A nanobody against a Streptomyces acyl carrier protein

The nanobody covered a mostly helical face of this Streptomyces acyl carrier protein, where a hydrophobic patch lay between a serine and a rim of charged side chains.

Target sequence: MTTVLDRVTQILVSHLGVDEGQVTPDTGFKELGMDSLDLVEIIIRFEEEFASEADSGDEFEITDDQARKITTVDDAVTYLKSRGIQDR

Starting nanobody: QVQLQESGGGLVQTGGSLRLSCKASGRLFVFYSMAWSRQAPGKQREFVASIGWDDGSTYYSGSVKGRFTVSRDNAKETVYLQMNDLKPEDSAVYYCAAALPDDIITSPDQVDYWGRGTQVTVSS

Predicted structure:
Amino acid sequence: MTTVLDRVTQILVSHLGVDEGQVTPDTGFKELGMDSLDLVEIIIRFEEEFASEADSGDEFEITDDQARKITTVDDAVTYLKSRGIQDR
Amino acid sequence: QVQLQESGGGLVQTGGSLRLSCKASGRLFVFYSMAWSRQAPGKQREFVASIGWDDGSTYYSGSVKGRFTVSRDNAKETVYLQMNDLKPEDSAVYYCAAALPDDIITSPDQVDYWGRGTQVTVSS
């Protein structure tokens, strides 16, 4: 059983080198020490990871407006689910 | 990766005003810190003004503070430089600049991407 939360968590752990215990739904990306380069790279990693499952198919992109609203782990999970991505 | 295209340069009389624009093309403009620098003939490129990505903080060189205003429109992926009370010493090629991961640009050394420049000439 792999949830969207689990997959988002693993992307953050892999990219940032943080401990899984530091990553909860309420965890803010700035709280994890992410700078703007990290944010850009994480958004692109979400697009890559979830593109085949999103309701827009090959054209899945997270817009600037949406990316600015994604400030916590739960924001990311909620947004991804709103695009049709489901827990496995 | 962004590409930057400046516009709005030209010839203006001392005391006049000019507004420069810098259109960014690329992904996720909202996370880039943006700045303007300038270079007069025979001089090193110097910092003019910058605007941060996160809270919109601005920073100005002493020579332009109070006369120039930097702003950004994230929906249009554009940065502006409003230049008022122009002086002959403001004549230069003005360059748009972008950086990651810096929250705000305060020197040219921080810049990751430069535009091609637009000429501003202030006549006596």

Nothing was measured at the bench: the structures were predicted, and each effect was judged from the computed interface. Numbering is sequential along each chain and follows no antibody scheme.

At the start, the binder's Leu28 and Phe31 (CDR1), Trp53 (CDR2) and Leu100 (CDR3) covered the patch formed by target Leu37, Leu39, Val40, Ile43 and Ala67. At the rim, binder Arg27 made salt bridges with target Glu47 and Glu61, and binder Asp54 paired with target Lys30.

Design 1. For this binder, V30Y/L100H was predicted to hinder binding severely. Val30 in CDR1 had rested against target Asp64 and Arg68, and Leu100 against target Ser36, Leu37 and Val40. The variant could not be placed reliably. Tyrosine may have crowded the rim, or histidine may have been too polar for the patch, but their effects could not be separated.

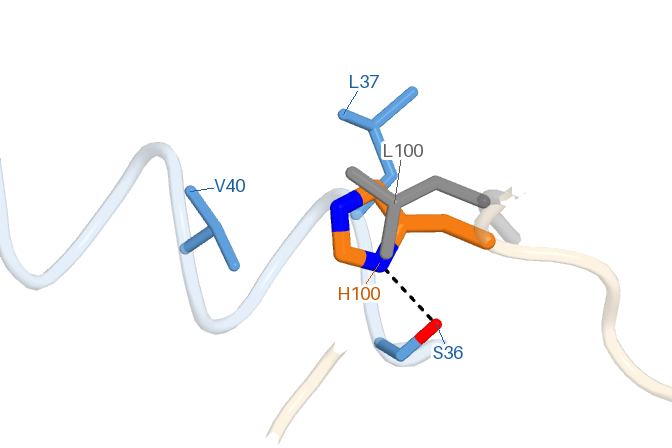
L100H, with the old side chain in gray, the new one in orange and target Ser36, Leu37 and Val40 in blue. Each close-up shows one of several predicted models, with close polar atoms joined by dashes; the text counts only contacts that most of the models share.

Design 2. Checked in silico, F31W looked like a major downgrade. Phe31 had lain against target Leu39, Val40 and Ala67, with its backbone hydrogen-bonded to target Ser36. With tryptophan there was no convincing binding mode, perhaps because the larger ring did not fit that space.

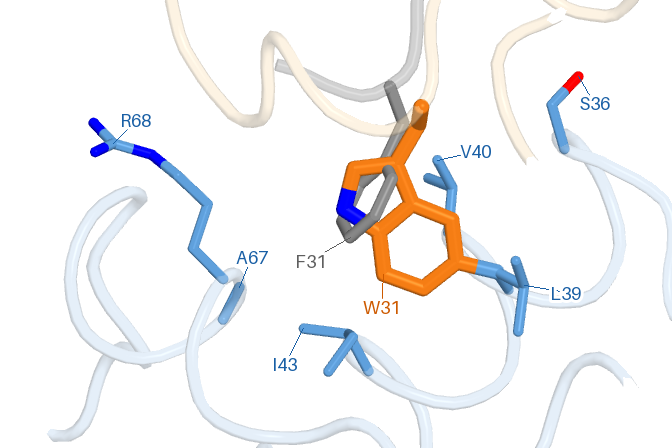
F31W among target Ser36, Leu39, Val40 and Ala67.

Design 3. In the P101N variant, the predicted interaction with the target was strengthened. Pro101 in CDR3 had touched target Asp35 and Leu37 and made a backbone hydrogen bond to Ser36. Asparagine kept the bond and the Leu37 contact but gave up Asp35. No new contact explained the gain, though releasing proline's constraint may have eased the loop. P101N was carried forward.

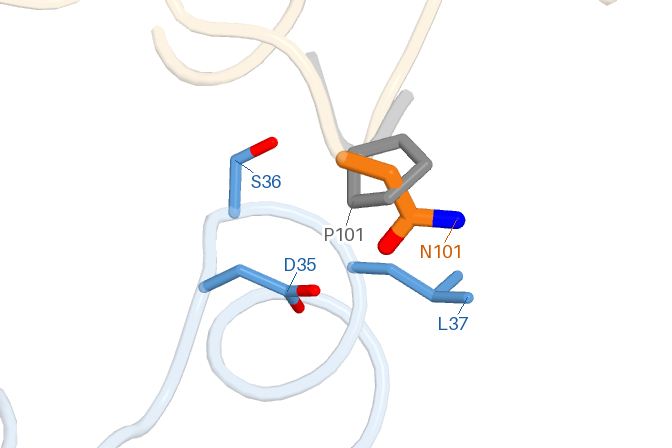
P101N beside target Asp35, Ser36 and Leu37.

Design 4. On the new background, L28V was predicted to hinder binding badly. Leu28 had packed against target Val40 and Ile43 while its backbone hydrogen-bonded to Asp64. The valine variant had no dependable pose; a shorter side chain that branches next to the backbone may have been unable to reach the patch.

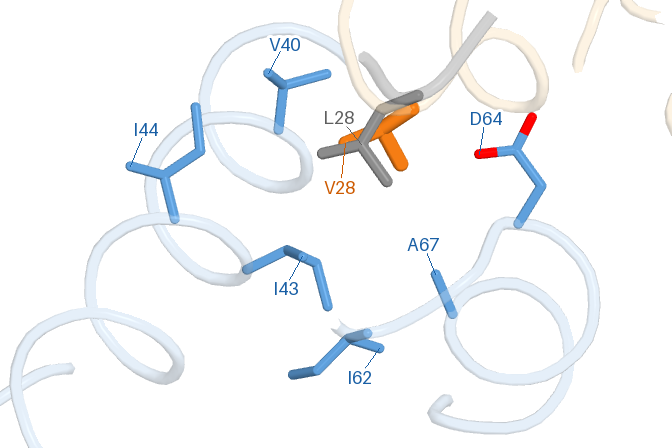
L28V near target Val40, Ile43 and Asp64.

Design 5. In silico, L28P looked like a large step down. Leucine's contacts with target Val40, Ile43 and Asp64 gave way to an uncertain pose. Proline has little reach, restricts the backbone and lacks an amide hydrogen, any of which could have disturbed this part of CDR1.

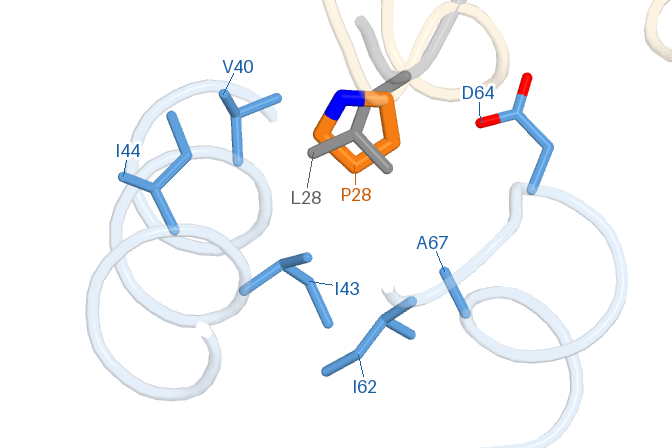
L28P near target Val40, Ile43 and Asp64.

Design 6. In the L28S variant, the modelled interaction was greatly weakened. No trustworthy complex emerged, but a small polar serine would presumably cover target Val40 and Ile43 much less well than leucine had.

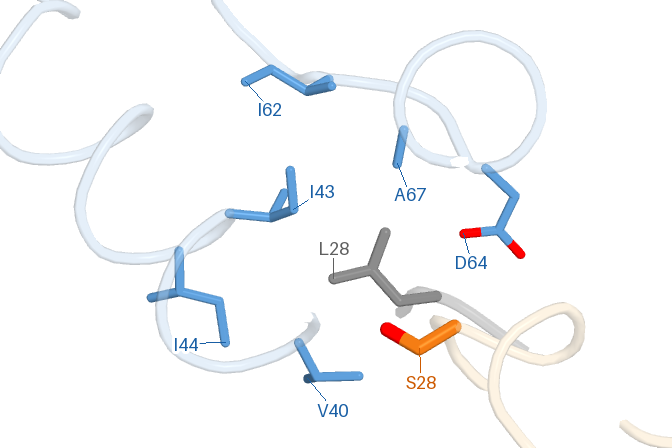
L28S near target Val40, Ile43 and Asp64.

Design 7. For this binder, L28F was predicted to be roughly binding-neutral. Phenylalanine kept the packing against target Val40 and Ile43 and the backbone bond to Asp64, and it also reached Ile44. The site evidently had room for a larger hydrophobic group, but the extra contact brought no clear benefit, so Leu28 stayed.

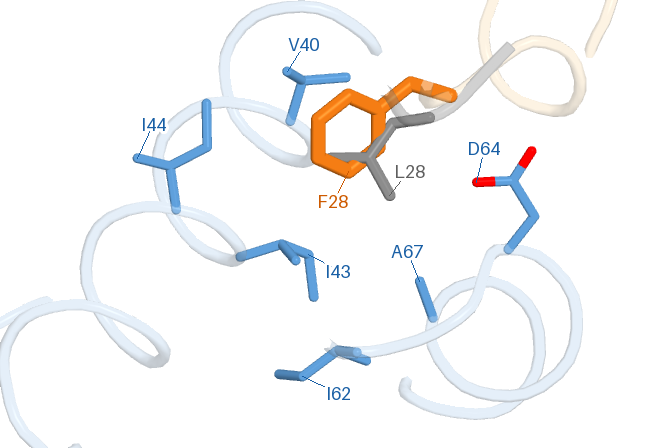
L28F near target Val40, Ile43, Ile44 and Asp64.

Design 8. Checked computationally, L28R looked like a severe downgrade, and the nanobody's placement became unreliable. Although the target's rim was largely acidic, leucine's side chain had faced target Val40 and Ile43, where burying a charge would probably be costly.

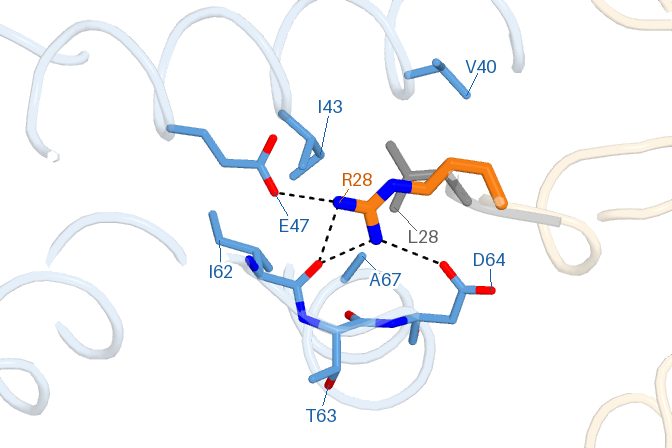
L28R near target Val40, Ile43, Glu47 and Asp64.

Design 9. In the L28D/V30D variant, the predicted interaction was much weaker, with no credible pose. One carboxylate replaced the leucine over target Val40 and Ile43, and the other replaced the valine beside target Asp64 and Arg68. Lost packing and repulsion from Asp64, already close to the binder's framework Glu77, were both plausible, but neither mutation could be blamed alone.

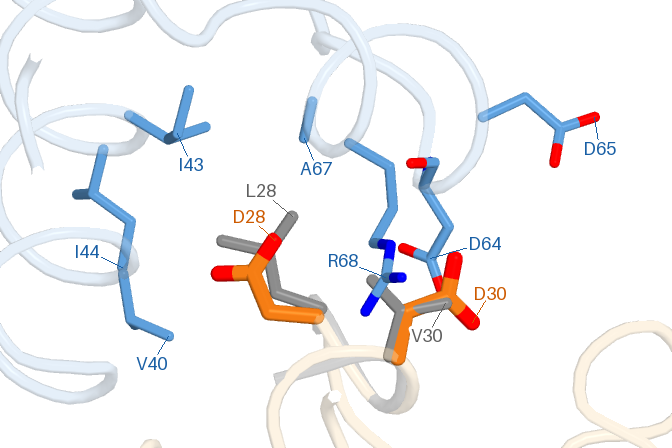
L28D/V30D laid onto the earlier design's pose, with target Val40, Ile43, Asp64 and Arg68.

Design 10. For this binder, G52N was predicted to help binding. Neither glycine nor asparagine at this CDR2 position made a steady contact with the target. In CDR3, however, binder Asp102 now packed against target Asp35 and hydrogen-bonded to the backbone of Ser36, which suggested an indirect effect on how the loops sat. G52N joined P101N in the best design so far.

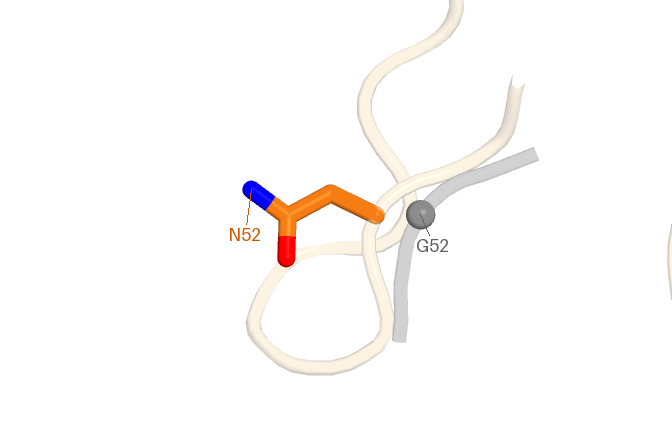
G52N, with no target residue close enough to be drawn.

Design 11. In silico, F31T looked like a major loss. Phenylalanine's seat on target Leu39, Val40 and Ala67 gave way to an ill-defined complex. Threonine was probably too small and polar, and since tryptophan had also fared badly, the site seemed to select for shape as well as hydrophobicity.

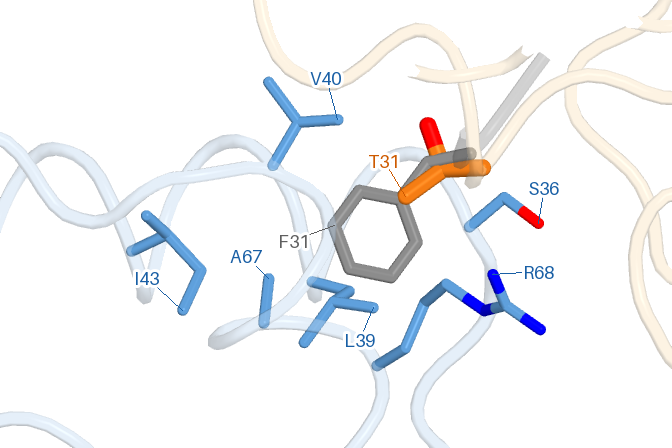
F31T among target Ser36, Leu39, Val40 and Ala67.

Design 12. In the L100Q variant, the computed interaction was sharply weakened. In the best design so far, Leu100 touched target Ser36 and Leu37. Glutamine kept only Leu37, and binder Trp53 lost a contact it had by then acquired with target Arg68. A polar amide was probably a poor cover for this edge of the patch.

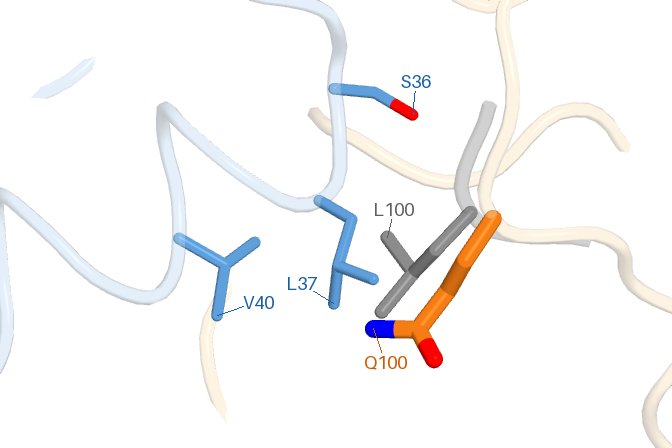
L100Q beside target Ser36, Leu37 and Val40.

Design 13. F29K was predicted to hinder binding strongly. Phe29 in CDR1 had met the target only through a backbone hydrogen bond to Asp64, so its contacts did not explain why the lysine variant could not be placed with confidence. The ring may have supported the loop from within.

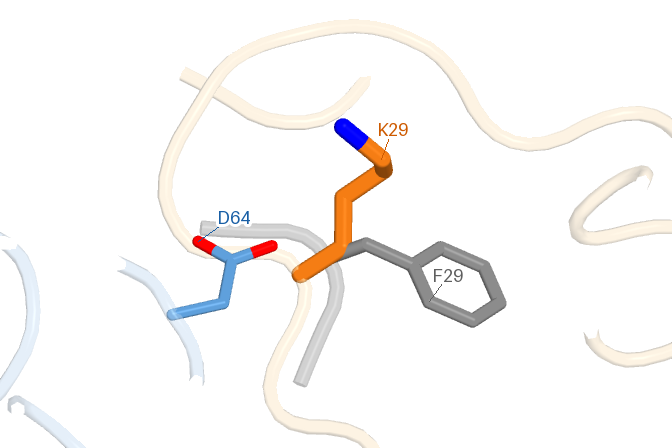
F29K beside target Asp64.

Design 14. Checked in silico, L28I looked like a steep downgrade. Isoleucine retained leucine's contacts with target Val40, Ile43 and Asp64, although binder Trp53 came away from target Arg68. The local contacts did not account for so large a drop. As with valine, branching next to the backbone may have changed how CDR1 was seated.

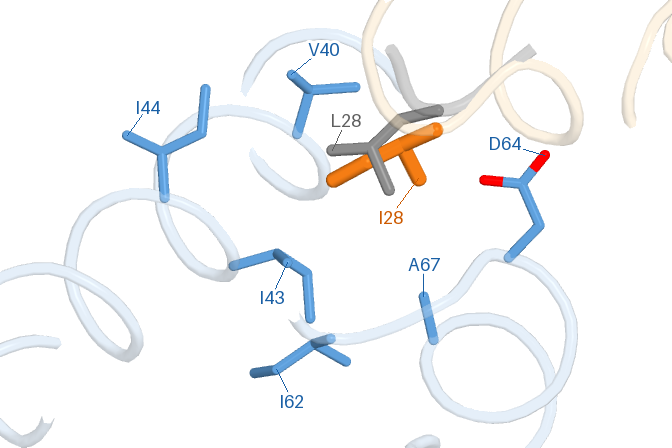
L28I near target Val40, Ile43 and Asp64.

Design 15. In the I104L/V111L variant, the modelled interaction was strengthened. Neither CDR3 position touched the target consistently before or after, but binder Asp54 gained a salt bridge with target Arg68. Repacking within the nanobody may have adjusted its loops, though neither mutation was tested alone. Both were carried forward.

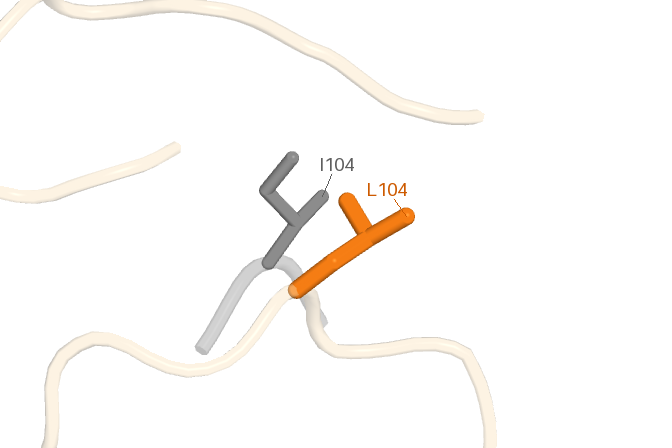
I104L, with no target residue near enough to be shown.

Design 16. On this background, L28S was again predicted to hinder binding severely. This time the pose could be read: serine touched target Val40 but lost leucine's packing against Ile43 and the backbone bond to Asp64. Binder Trp53 no longer packed against target Arg68, and the Asp54 salt bridge to it broke. The gains elsewhere had apparently not made leucine dispensable.

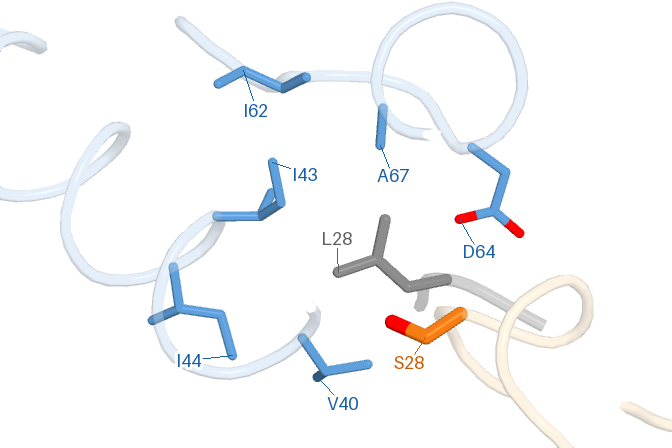
L28S with target Val40, Ile43 and Asp64.

Design 17. Computationally, D102T looked like a large downgrade. Asp102 had engaged target Asp35 and the backbone of Ser36, whereas threonine made no lasting contact. Binder Asn101 regained a contact with target Leu37, but the Trp53 packing and Asp54 salt bridge at target Arg68 were lost. Aspartate readily accepts hydrogen bonds from backbone amides at the start of a helix, which may explain why it suited this spot despite the nearby acid.

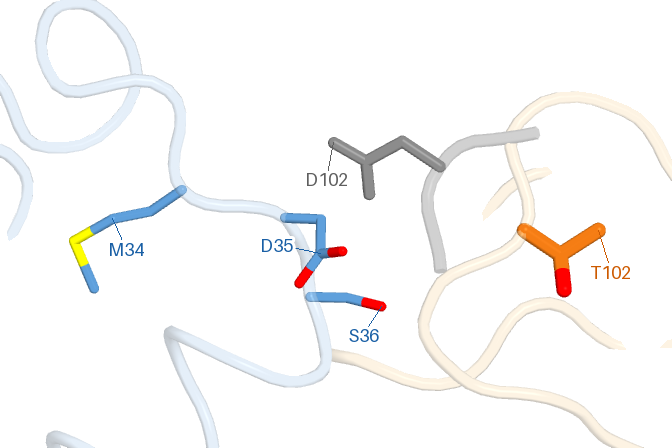
D102T beside target Met34, Asp35 and Ser36.

Design 18. In the F29Y/L100M variant, the predicted interaction was greatly weakened. Tyr29 made a backbone hydrogen bond to target Asp64, which Phe29 by now only grazed, while Met100 kept leucine's contacts with target Leu37 and Val40 but lost Ser36. Target Arg68 lost its packing with binder Trp53, along with its salt bridge and backbone hydrogen bond with binder Asp54. The damage could not be assigned to either mutation.

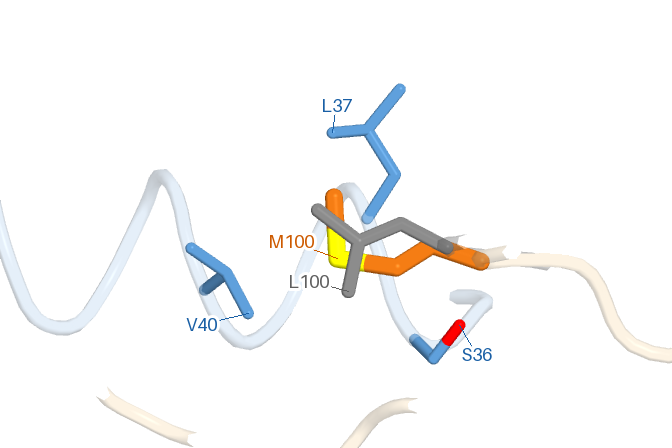
L100M beside target Ser36, Leu37 and Val40.

The best design overall was design 15, carrying G52N/P101N/I104L/V111L. It was predicted to bind far better than the starting nanobody, and its interface was modelled with confidence.

Final sequence: QVQLQESGGGLVQTGGSLRLSCKASGRLFVFYSMAWSRQAPGKQREFVASINWDDGSTYYSGSVKGRFTVSRDNAKETVYLQMNDLKPEDSAVYYCAAALNDDLITSPDQLDYWGRGTQVTVSS

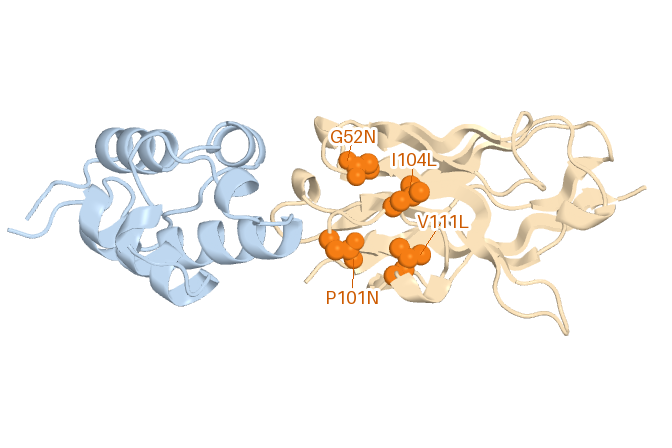
The final complex, with the target in pale blue, the binder in pale orange and the side chains that differ from the start as orange spheres.

The predictions favored a binder that covered the target's hydrophobic patch with closely fitting side chains. Binder position 28 needed leucine or phenylalanine over target Val40 and Ile43, and did not tolerate the small, charged or beta-branched residues tried, or proline. Position 31 favored phenylalanine over both tryptophan and threonine. Position 100 favored leucine over glutamine, while histidine and methionine fared badly in double mutants. Phe29 was worth keeping despite its minimal contact with the target.

Around that core, the favored design held the polar rim: binder Arg27 paired with target Glu47 and Glu61, binder Asp54 paired with target Lys30 and Arg68, and binder Val30 and Trp53 lay against Arg68, although none of these binder positions was varied alone. At target Ser36, the predictions preferred asparagine to proline at binder position 101 and aspartate to threonine at 102. They rewarded changes at the edge of the interface or behind it, and disfavored putting polar groups on the patch or loosening the hold on target Arg68.